Substitutions in a minibinder against an Adineta steineri VCBS repeat protein

The target is a VCBS repeat-containing protein from the rotifer Adineta steineri, possibly a single domain of it. Its binding site is a patch of loops, strands and a short helical segment, mixing aromatic and aliphatic side chains with acidic ones. The binder is a helical minibinder of 64 residues.

Target sequence: MNYSVGDTPISATLNDFNNDNNLDLIVTNFLSASLSLFLGNADGSFSTMKNYILGGSPYAIVALDFNNDANLDLIVTNYFENTFKSLVGYGDGTFKMNIDRQTGIDPTSIVIGDFNNDKMVDVATTNTLSNNIGVKLNLCTI

Starting binder: SREKLIEKLAKAMFKKYLEKLRRFYKRHKKRKISEEEAYETLYRRAKLYVDNGLYDEVFNNLLQ

Computed backbone of the complex, before any changes:
């Protein structure tokens, strides 16, 4: 079964974004500058899509709880702008946008973790045209 | 006017992002995009930004 999304979907992440114990799907739509959220049902189907206009050029996406509030949050790279944007989850499938942060050129992949063992979430992007990775330490203080 | 804002933003985006859009099309759509199609694509994106109240944010980012 196919579900409609925005223009030019590139990447997706699967997790429980509204805390209902069903996996939900978020898709980046590059040319429509949006995210498509599908709330999951227990049978593997998805409810009606909700569209979030972000601005930017959403490419790669990852999900984690980066502010330690037990709600999943998002980090999305912006291909045109050479940035990533963090979005803080409210736990009900809605998000608050934060300030964009700089990357190298053409950020096409993103990973997250605690790179320096300080218990704070850190971010790395692959910057395809500049042939490097960008690392931003301490995205959020616990 | 709204149309003038859309055109101004579209031209700025075209100037800055044409080569990035070409790389994107080659990578993801496996074809070359013409300059005419690239401008039309970026015009639609500019219209989306203006219609959603995002002109100032996007245009200021283009100046960087």
């Amino acid at each position: 079964m196919n579900y409609s999304v925005g223009d030019t979907p590139i990447s997706a992440t699967l997790n429980d974004f509204n805390n209902d114990n069903n996996l939900d799907l978020i898709v980046t739509n590059f040319l429509s500058a949006s995210l498509s959220l599908f709330l999951g049902n227990a049978d593997g189907s998805f409810s009606t899509m909700k569209n979030y206009i972000l601005g930017g050029s959403p490419y790669a996406i990852v999900a984690l709880d980066f502010n330690n509030d037990a709600n999943l949050d998002l980090i999305v790279t912006n291909y045109f702008e050479n940035t990533f944007k963090s979005l803080v989850g409210y736990g009900d499938g809605t998000f608050k946008m934060n300030i964009d942060r700089q990357t190298g050129i053409d950020p096409t992949s993103i990973v997250i973790g605690d790179f320096n063992n300080d218990k704070m979430v850190d971010v790395a992007t692959t910057n395809t045209l500049s042939n490097n990775i960008g690392v931003k330490l301490n995205l959020c203080t616990i | 006017s709204r149309e003038k804002l859309i055109e101004k933003l579209a031209k700025a985006m075209f100037k800055k992002y044409l080569e990035k859009l070409r790389r994107f099309y080659k990578r993801h759509k496996k074809r070359k995009i013409s300059e005419e199609e690239a401008y039309e694509t970026l015009y639609r994106r500019a219209k989306l930004y203006v219609d959603n109240g995002l002109y100032d944010e996007v245009f200021n980012n283009l100046l960087q």

At the start, binder helix 1 lies against target residues including Y59, Y79, F80 and D106, while helix 2 runs past target L31, S32, A33 and G55. All structures and binding effects here are computed predictions, not experimental results. Each round makes one or more substitutions in the parent sequence, meaning the best binder so far.

1. The opening round tries K20W/L42W/L48Y. Binder K20 hydrogen bonds to target N82 and the backbone of Y79 and F80, and forms a salt bridge with D106. Binder L42 rests on target F80, and L48 on target S32. Predicted binding is reduced, and the parent stays. The variant cannot be placed reliably on the target, so contacts offer no explanation, though the added aromatic bulk may crowd the interface.

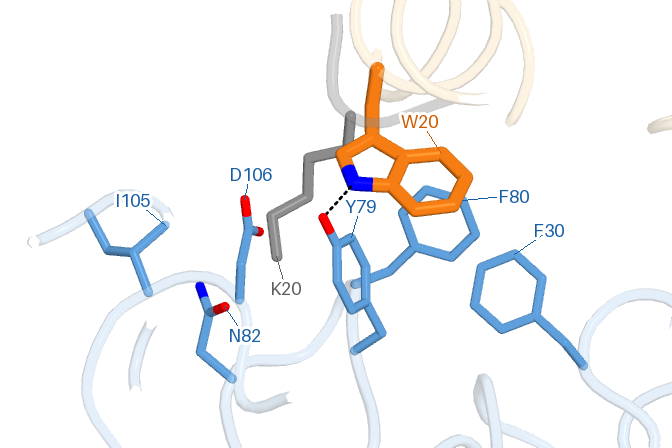
K20W near target Y79, F80, N82 and D106, with the old side chain gray, the new one orange and target residues blue. These views use one predicted model apiece and draw its polar contacts as dashes; some don't hold up in repeat predictions, and the text doesn't count them.

2. R45L replaces a helix 2 arginine that lies against target L31 and F80 and hydrogen bonds to the backbone of F30, L31 and G56. Computed binding goes up sharply, and R45L enters the parent sequence. The leucine contacts target S32 and F80, and binder R44 gains a salt bridge to target D7. A compact nonpolar side chain probably suits this greasy patch better than a partly buried charge, even though binder K20 and K29 also lose some hydrogen bonding.

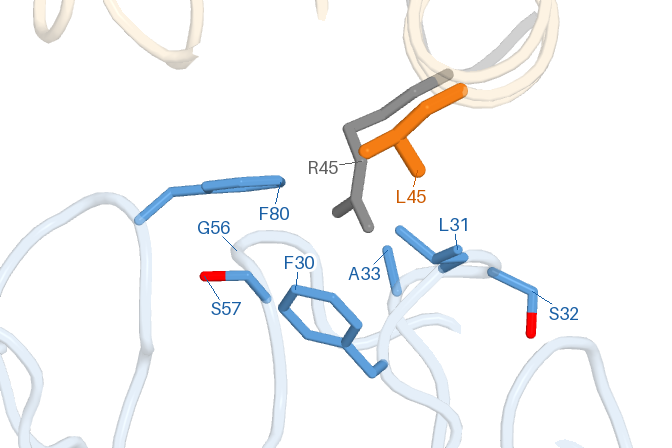
R45L among target F30, L31, S32, G56 and F80.

3. R23D reverses the charge of a helix 1 residue that pairs with target D106 and leans on L129. The calculation strongly disfavors it. The aspartate hydrogen bonds to target Y79 but sits close to D106, and binder K20 loses a backbone hydrogen bond to target Y79. Repulsion between the neighboring acids is the likely cause.

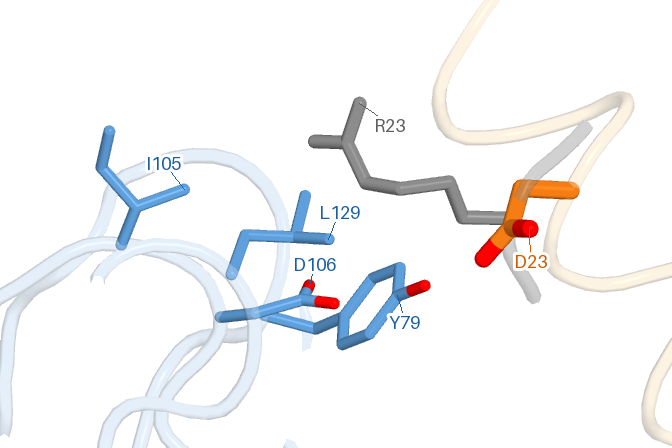
R23D beside target Y79, D106 and L129.

4. N52H alters a helix 2 residue that touches target I53. Predicted binding is essentially unchanged, so the parent keeps N52. Histidine makes the same contact, and its ring apparently adds little.

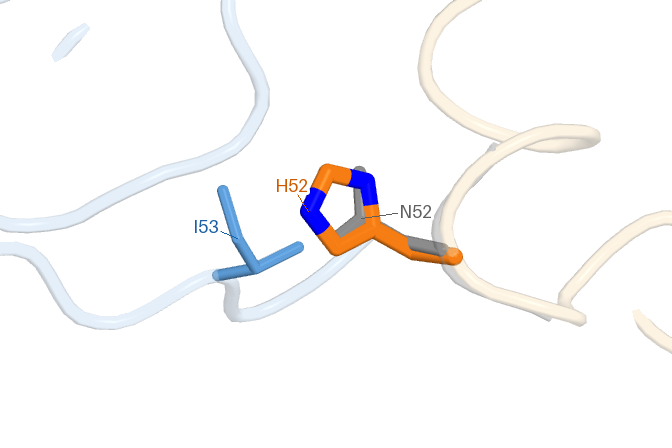
N52H next to target I53.

5. In Y17F/K20R/L42Y, the original residues all contact target F80, and binder K20 also has polar links to target Y79, N82 and D106. The set is expected to reduce affinity greatly and is dropped. No dependable bound arrangement emerges, which leaves the cause open. Like round 1, it changes binder positions 20 and 42 together.

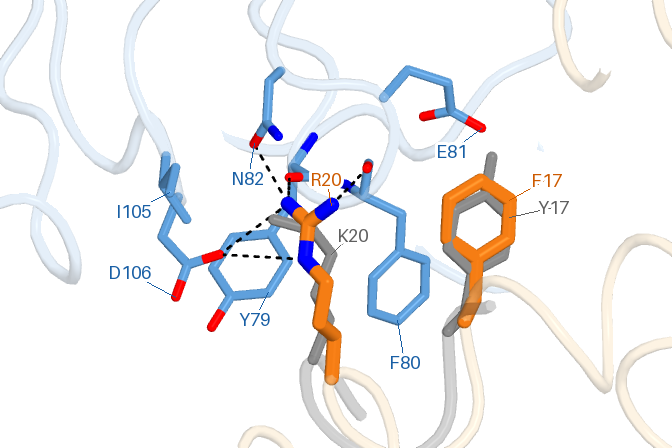
K20R and Y17F with target Y79, F80, E81, N82 and D106.

6. N61R changes a helix 3 residue that has no lasting contact with the target. Computed binding stays about level, and the parent is retained. The arginine reaches target E81 and forms a salt bridge, perhaps worth little because water competes well for charges at the edge of an interface.

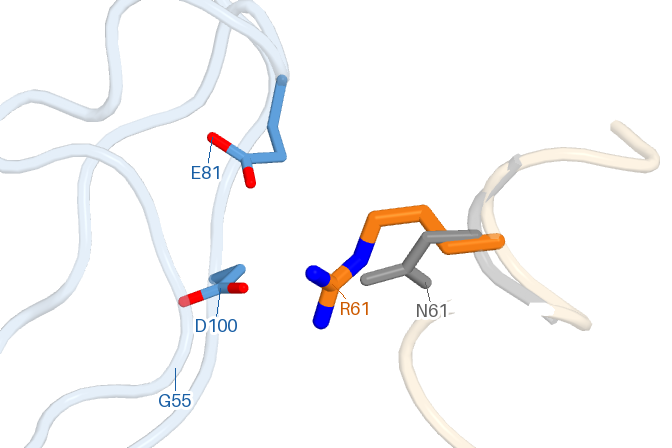
N61R near target G55, E81 and D100.

7. Y49F removes the hydroxyl from a helix 2 tyrosine that sits on target A33 and G55 and hydrogen bonds to the backbone of G56. This is predicted to boost binding, and F49 is carried forward. The ring keeps its packing without the hydrogen bond, and binder V58 now meets target G55. The hydroxyl may have cost more to strip of water than its bond repaid.

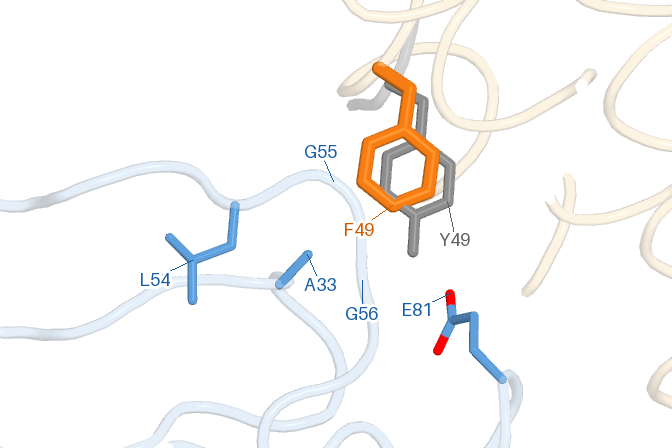
Y49F against target A33, G55 and G56.

8. Next comes R44F/E57I/V58L. Binder R44 and E57 form salt bridges with target D7 and K85, respectively, and binder V58 touches target G55. Computed binding goes down steeply, so none is kept. F44 only grazes target L31, while I57 and L58 make no persistent contact. Giving up charge pairs with no new packing in return probably hurts, but the individual effects cannot be separated.

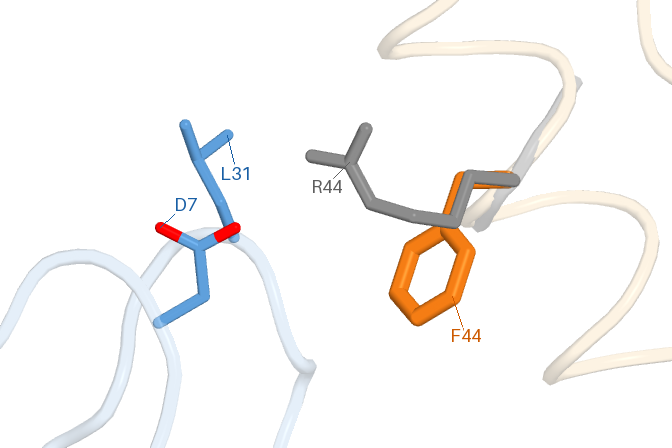
R44F beside target D7 and L31.

9. Y17D/R23Y/R27A alters helix 1, where Y17 rests on target F80, R23 meets target D106 and L129, and R27 brushes target Y59, T108 and T128. Predicted binding is greatly reduced. D17 still touches target F80 and Y23 keeps target L129, but the salt bridge from position 23 is gone and A27 is out of contact. An acid against the F80 ring is a plausible liability, though it is not tested alone.

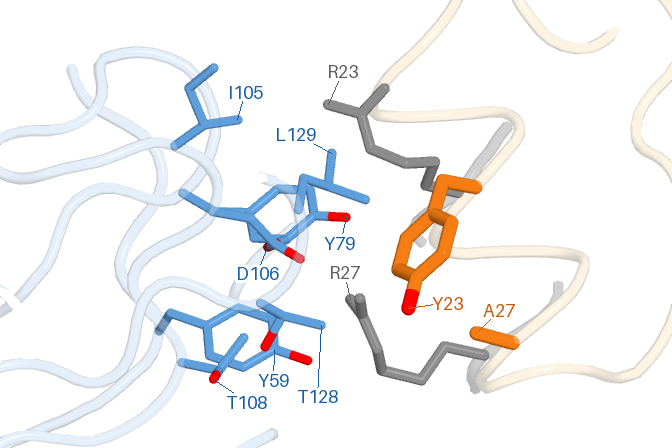
R23Y and R27A near target Y59, D106, T128 and L129.

10. R23H/R27S/L42M changes the same arginines, near target D106 and T128, along with a leucine on target F80. The calculation shows no clear preference, and the parent stands. H23 keeps target L129 without the salt bridge, S27 makes no stable contact, and M42 stays on target F80. Binder K20 and Q64 gain hydrogen bonds to target F80 and Q102, respectively. The R23 salt bridge thus seems replaceable, which adds to the suspicion on Y17D in round 9.

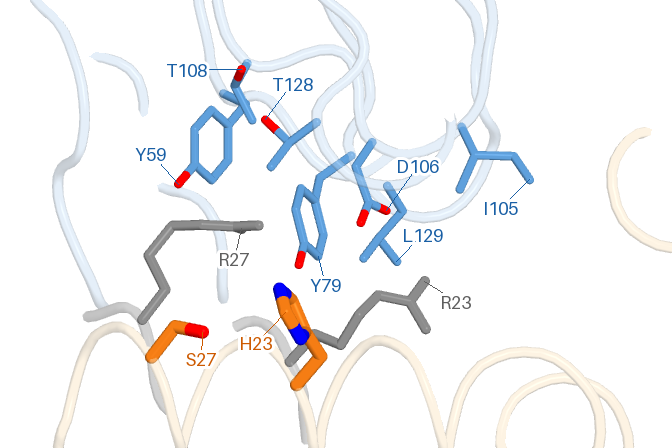
R23H and R27S near target Y59, D106, T128 and L129.

11. Y17W/L21I/F24Y involves binder Y17 and L21, both on target F80, and binder F24, which nestles among target T8, I10, F30, Y59 and Y79. The combination is predicted to diminish binding substantially. Those contacts persist and W17 adds target E81, but binder H28, E57 and V58 lose interactions with target Y59, K85 and G55. The new shapes may shift how the whole binder sits.

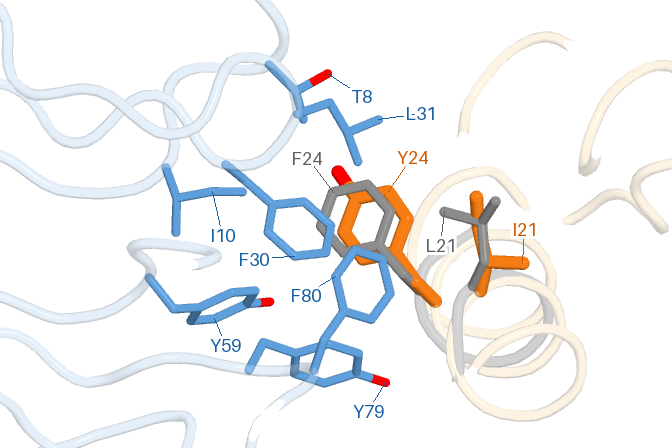
F24Y and L21I among target I10, F30, Y59, Y79 and F80.

12. L21K/L45F/N52D replaces L21 on target F80, L45 now on target L31 and S32, and N52 on target I53. It is heavily disfavored by the calculation. With no trustworthy model of the complex, the reason is uncertain, although a charge in a nonpolar patch and an oversized ring are both candidates.

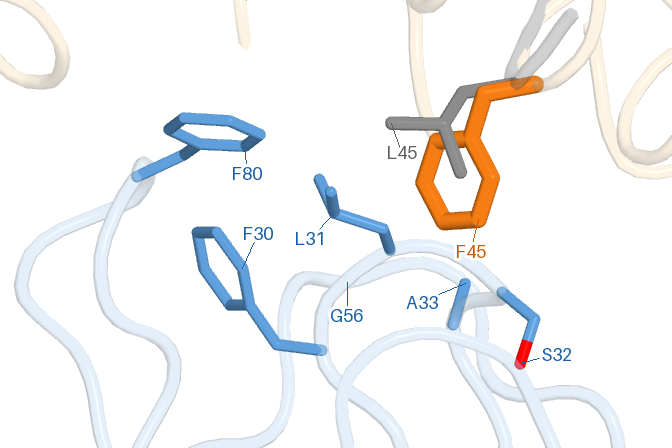
L45F overlaid on the parent's pose, with target F30, L31, S32 and F80.

13. L48I swaps in an isomer at a position touching target S32 and I53. Expected affinity hardly moves, and the parent keeps its leucine. Isoleucine covers the same residues, suggesting that either shape fits, although binder R44 loses its salt bridge to target D7.

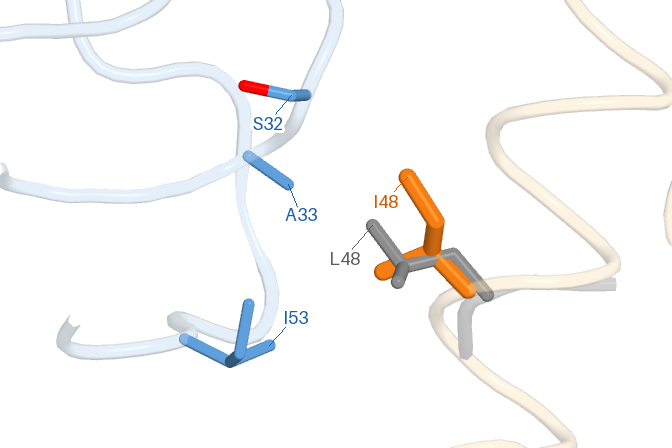
L48I beside target S32, A33 and I53.

14. Y17F/L21Y/K29E changes the helix 1 residues Y17 and L21 on target F80, plus a lysine that skims target T8. Computed binding drops a long way. F17 and Y21 both reach target F80, Y21 adds target L31, and E29 has no regular partner. Binder H28, L48 and E57 lose contacts elsewhere, so the larger residue at 21 might be wedging the surfaces apart, though the other substitutions could contribute.

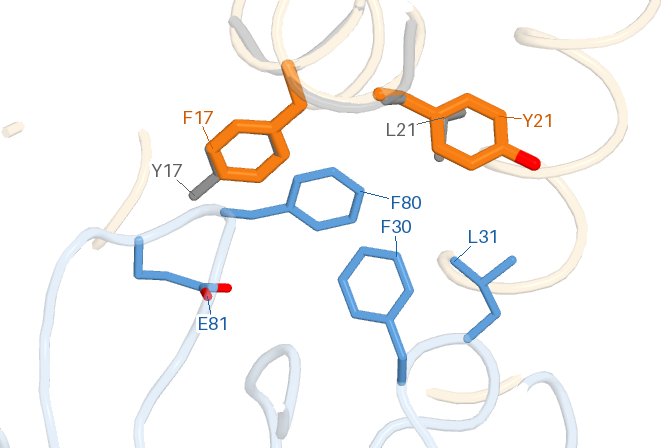
L21Y and Y17F with target F30, L31, F80 and E81.

15. H28F replaces a histidine that both leans on and hydrogen bonds to target Y59. Predicted binding is about the same, and the substitution is not adopted. Phenylalanine retains only the packing, while binder R27 gains a salt bridge to target D106. The hydrogen bond may matter little, or the new pairing may offset its loss.

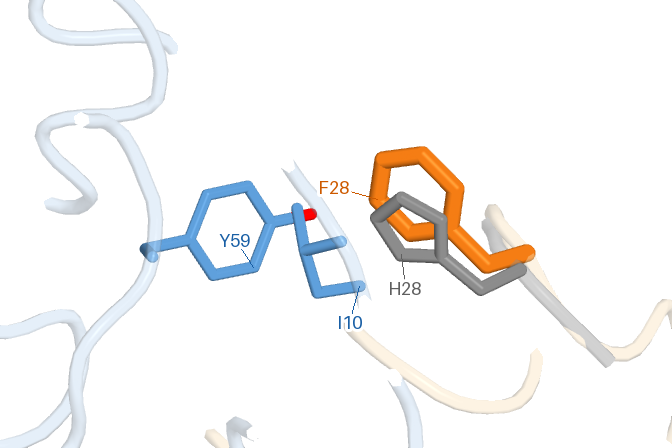
H28F next to target I10 and Y59.

16. K20Y changes only the lysine that engages target Y79, F80, N82 and D106. It is expected to reduce affinity by a wide margin. Tyrosine keeps contact with target F80, N82 and, through its own backbone, Y79. It loses the D106 salt bridge, the packing against Y79 and the bond to that residue's backbone. A slender chain with a charged tip seems to fit here in a way a ring cannot.

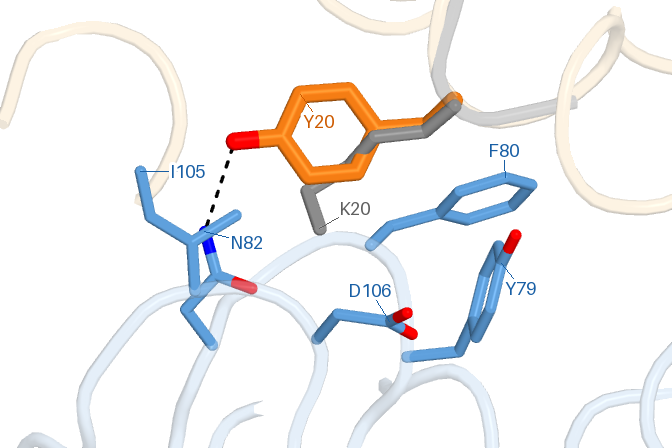
K20Y among target Y79, F80, N82 and D106.

17. H28Q/L48I/N61R spans all the helices. H28 bonds to target Y59, L48 lies on target S32 and I53, and N61 now lightly brushes target G55, E81 and D100. Predicted binding is improved, and the whole set joins the parent sequence. Q28 barely reaches target Y59, I48 keeps its packing, and R61 pairs with target E81 and hydrogen bonds to the G55 backbone. Binder R27 gains a salt bridge to target D106, while E57 loses its link to target K85. L48I and N61R were each neutral alone, the latter in an earlier parent, so the gain may come from H28Q or from the combination.

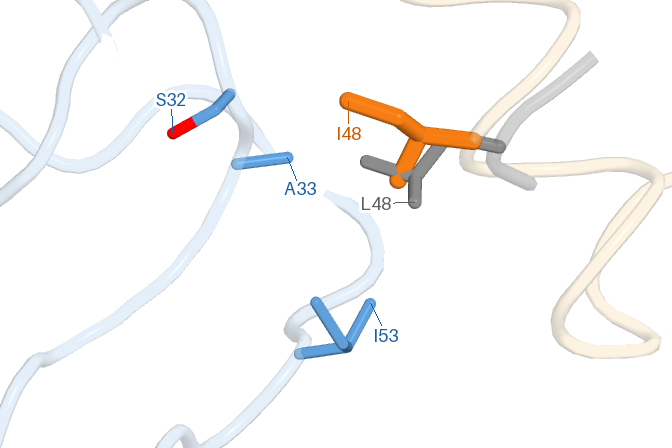
L48I with target S32, A33 and I53.

18. L21A shortens a helix 1 side chain that rests on target F80. The calculation strongly disfavors the change, and L21 stays. Alanine still touches F80 but presumably leaves empty space beside the ring. Binder R44 also loses its salt bridge to target D7, and new hydrogen bonds from binder R27 and Q28 to target Y79 and Y59 apparently do not compensate.

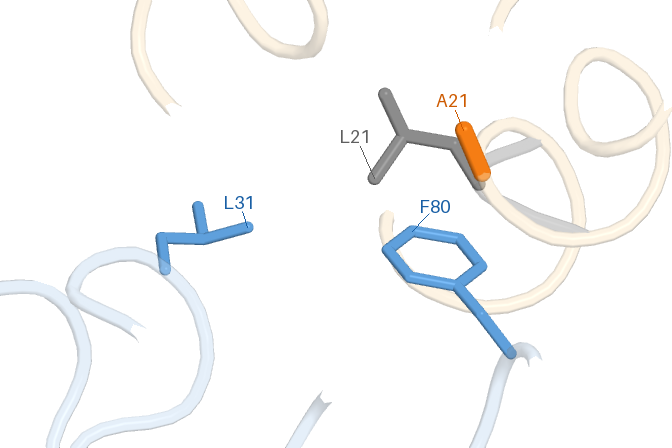
L21A beside target L31 and F80.

The best design is the one from round 17, which carries H28Q/R45L/L48I/Y49F/N61R. Its predicted binding is far better than that of the starting binder, and its interface is modelled with confidence.

Final binder: SREKLIEKLAKAMFKKYLEKLRRFYKRQKKRKISEEEAYETLYRLAKIFVDNGLYDEVFNRLLQ

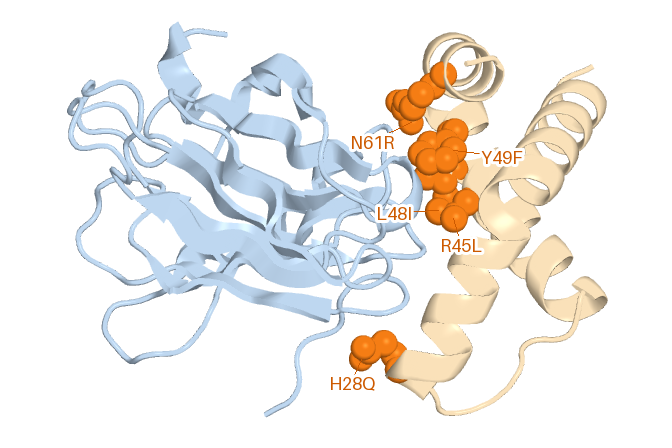
The final complex, with the target pale blue, the binder pale orange and side chains that differ from the start as orange spheres.

The predictions favor a binder that surrounds target F80 with well-fitted hydrophobic side chains, here Y17, L21 and L42, and sets F24 among target F30, Y59 and Y79. Single substitutions argue for leucine's bulk at binder position 21 and for lysine at 20, where it links target Y79, N82 and D106. Along helix 2 they favor nonpolar packing over hydrogen bonds to the target backbone, with leucine at 45, phenylalanine at 49, and leucine or isoleucine at 48.

Around that core, the favored design faces target acids with arginines: R23 and R27 at target D106, R44 at target D7, and R61 at target E81. These outer salt bridges seem to count for little individually, and binder positions 28 and 52 tolerate some variation. The calculations advise against an acid beside target D106, a ring in place of binder K20 or a much smaller residue at 21, and they disfavor every combination tried that alters binder Y17 or L21.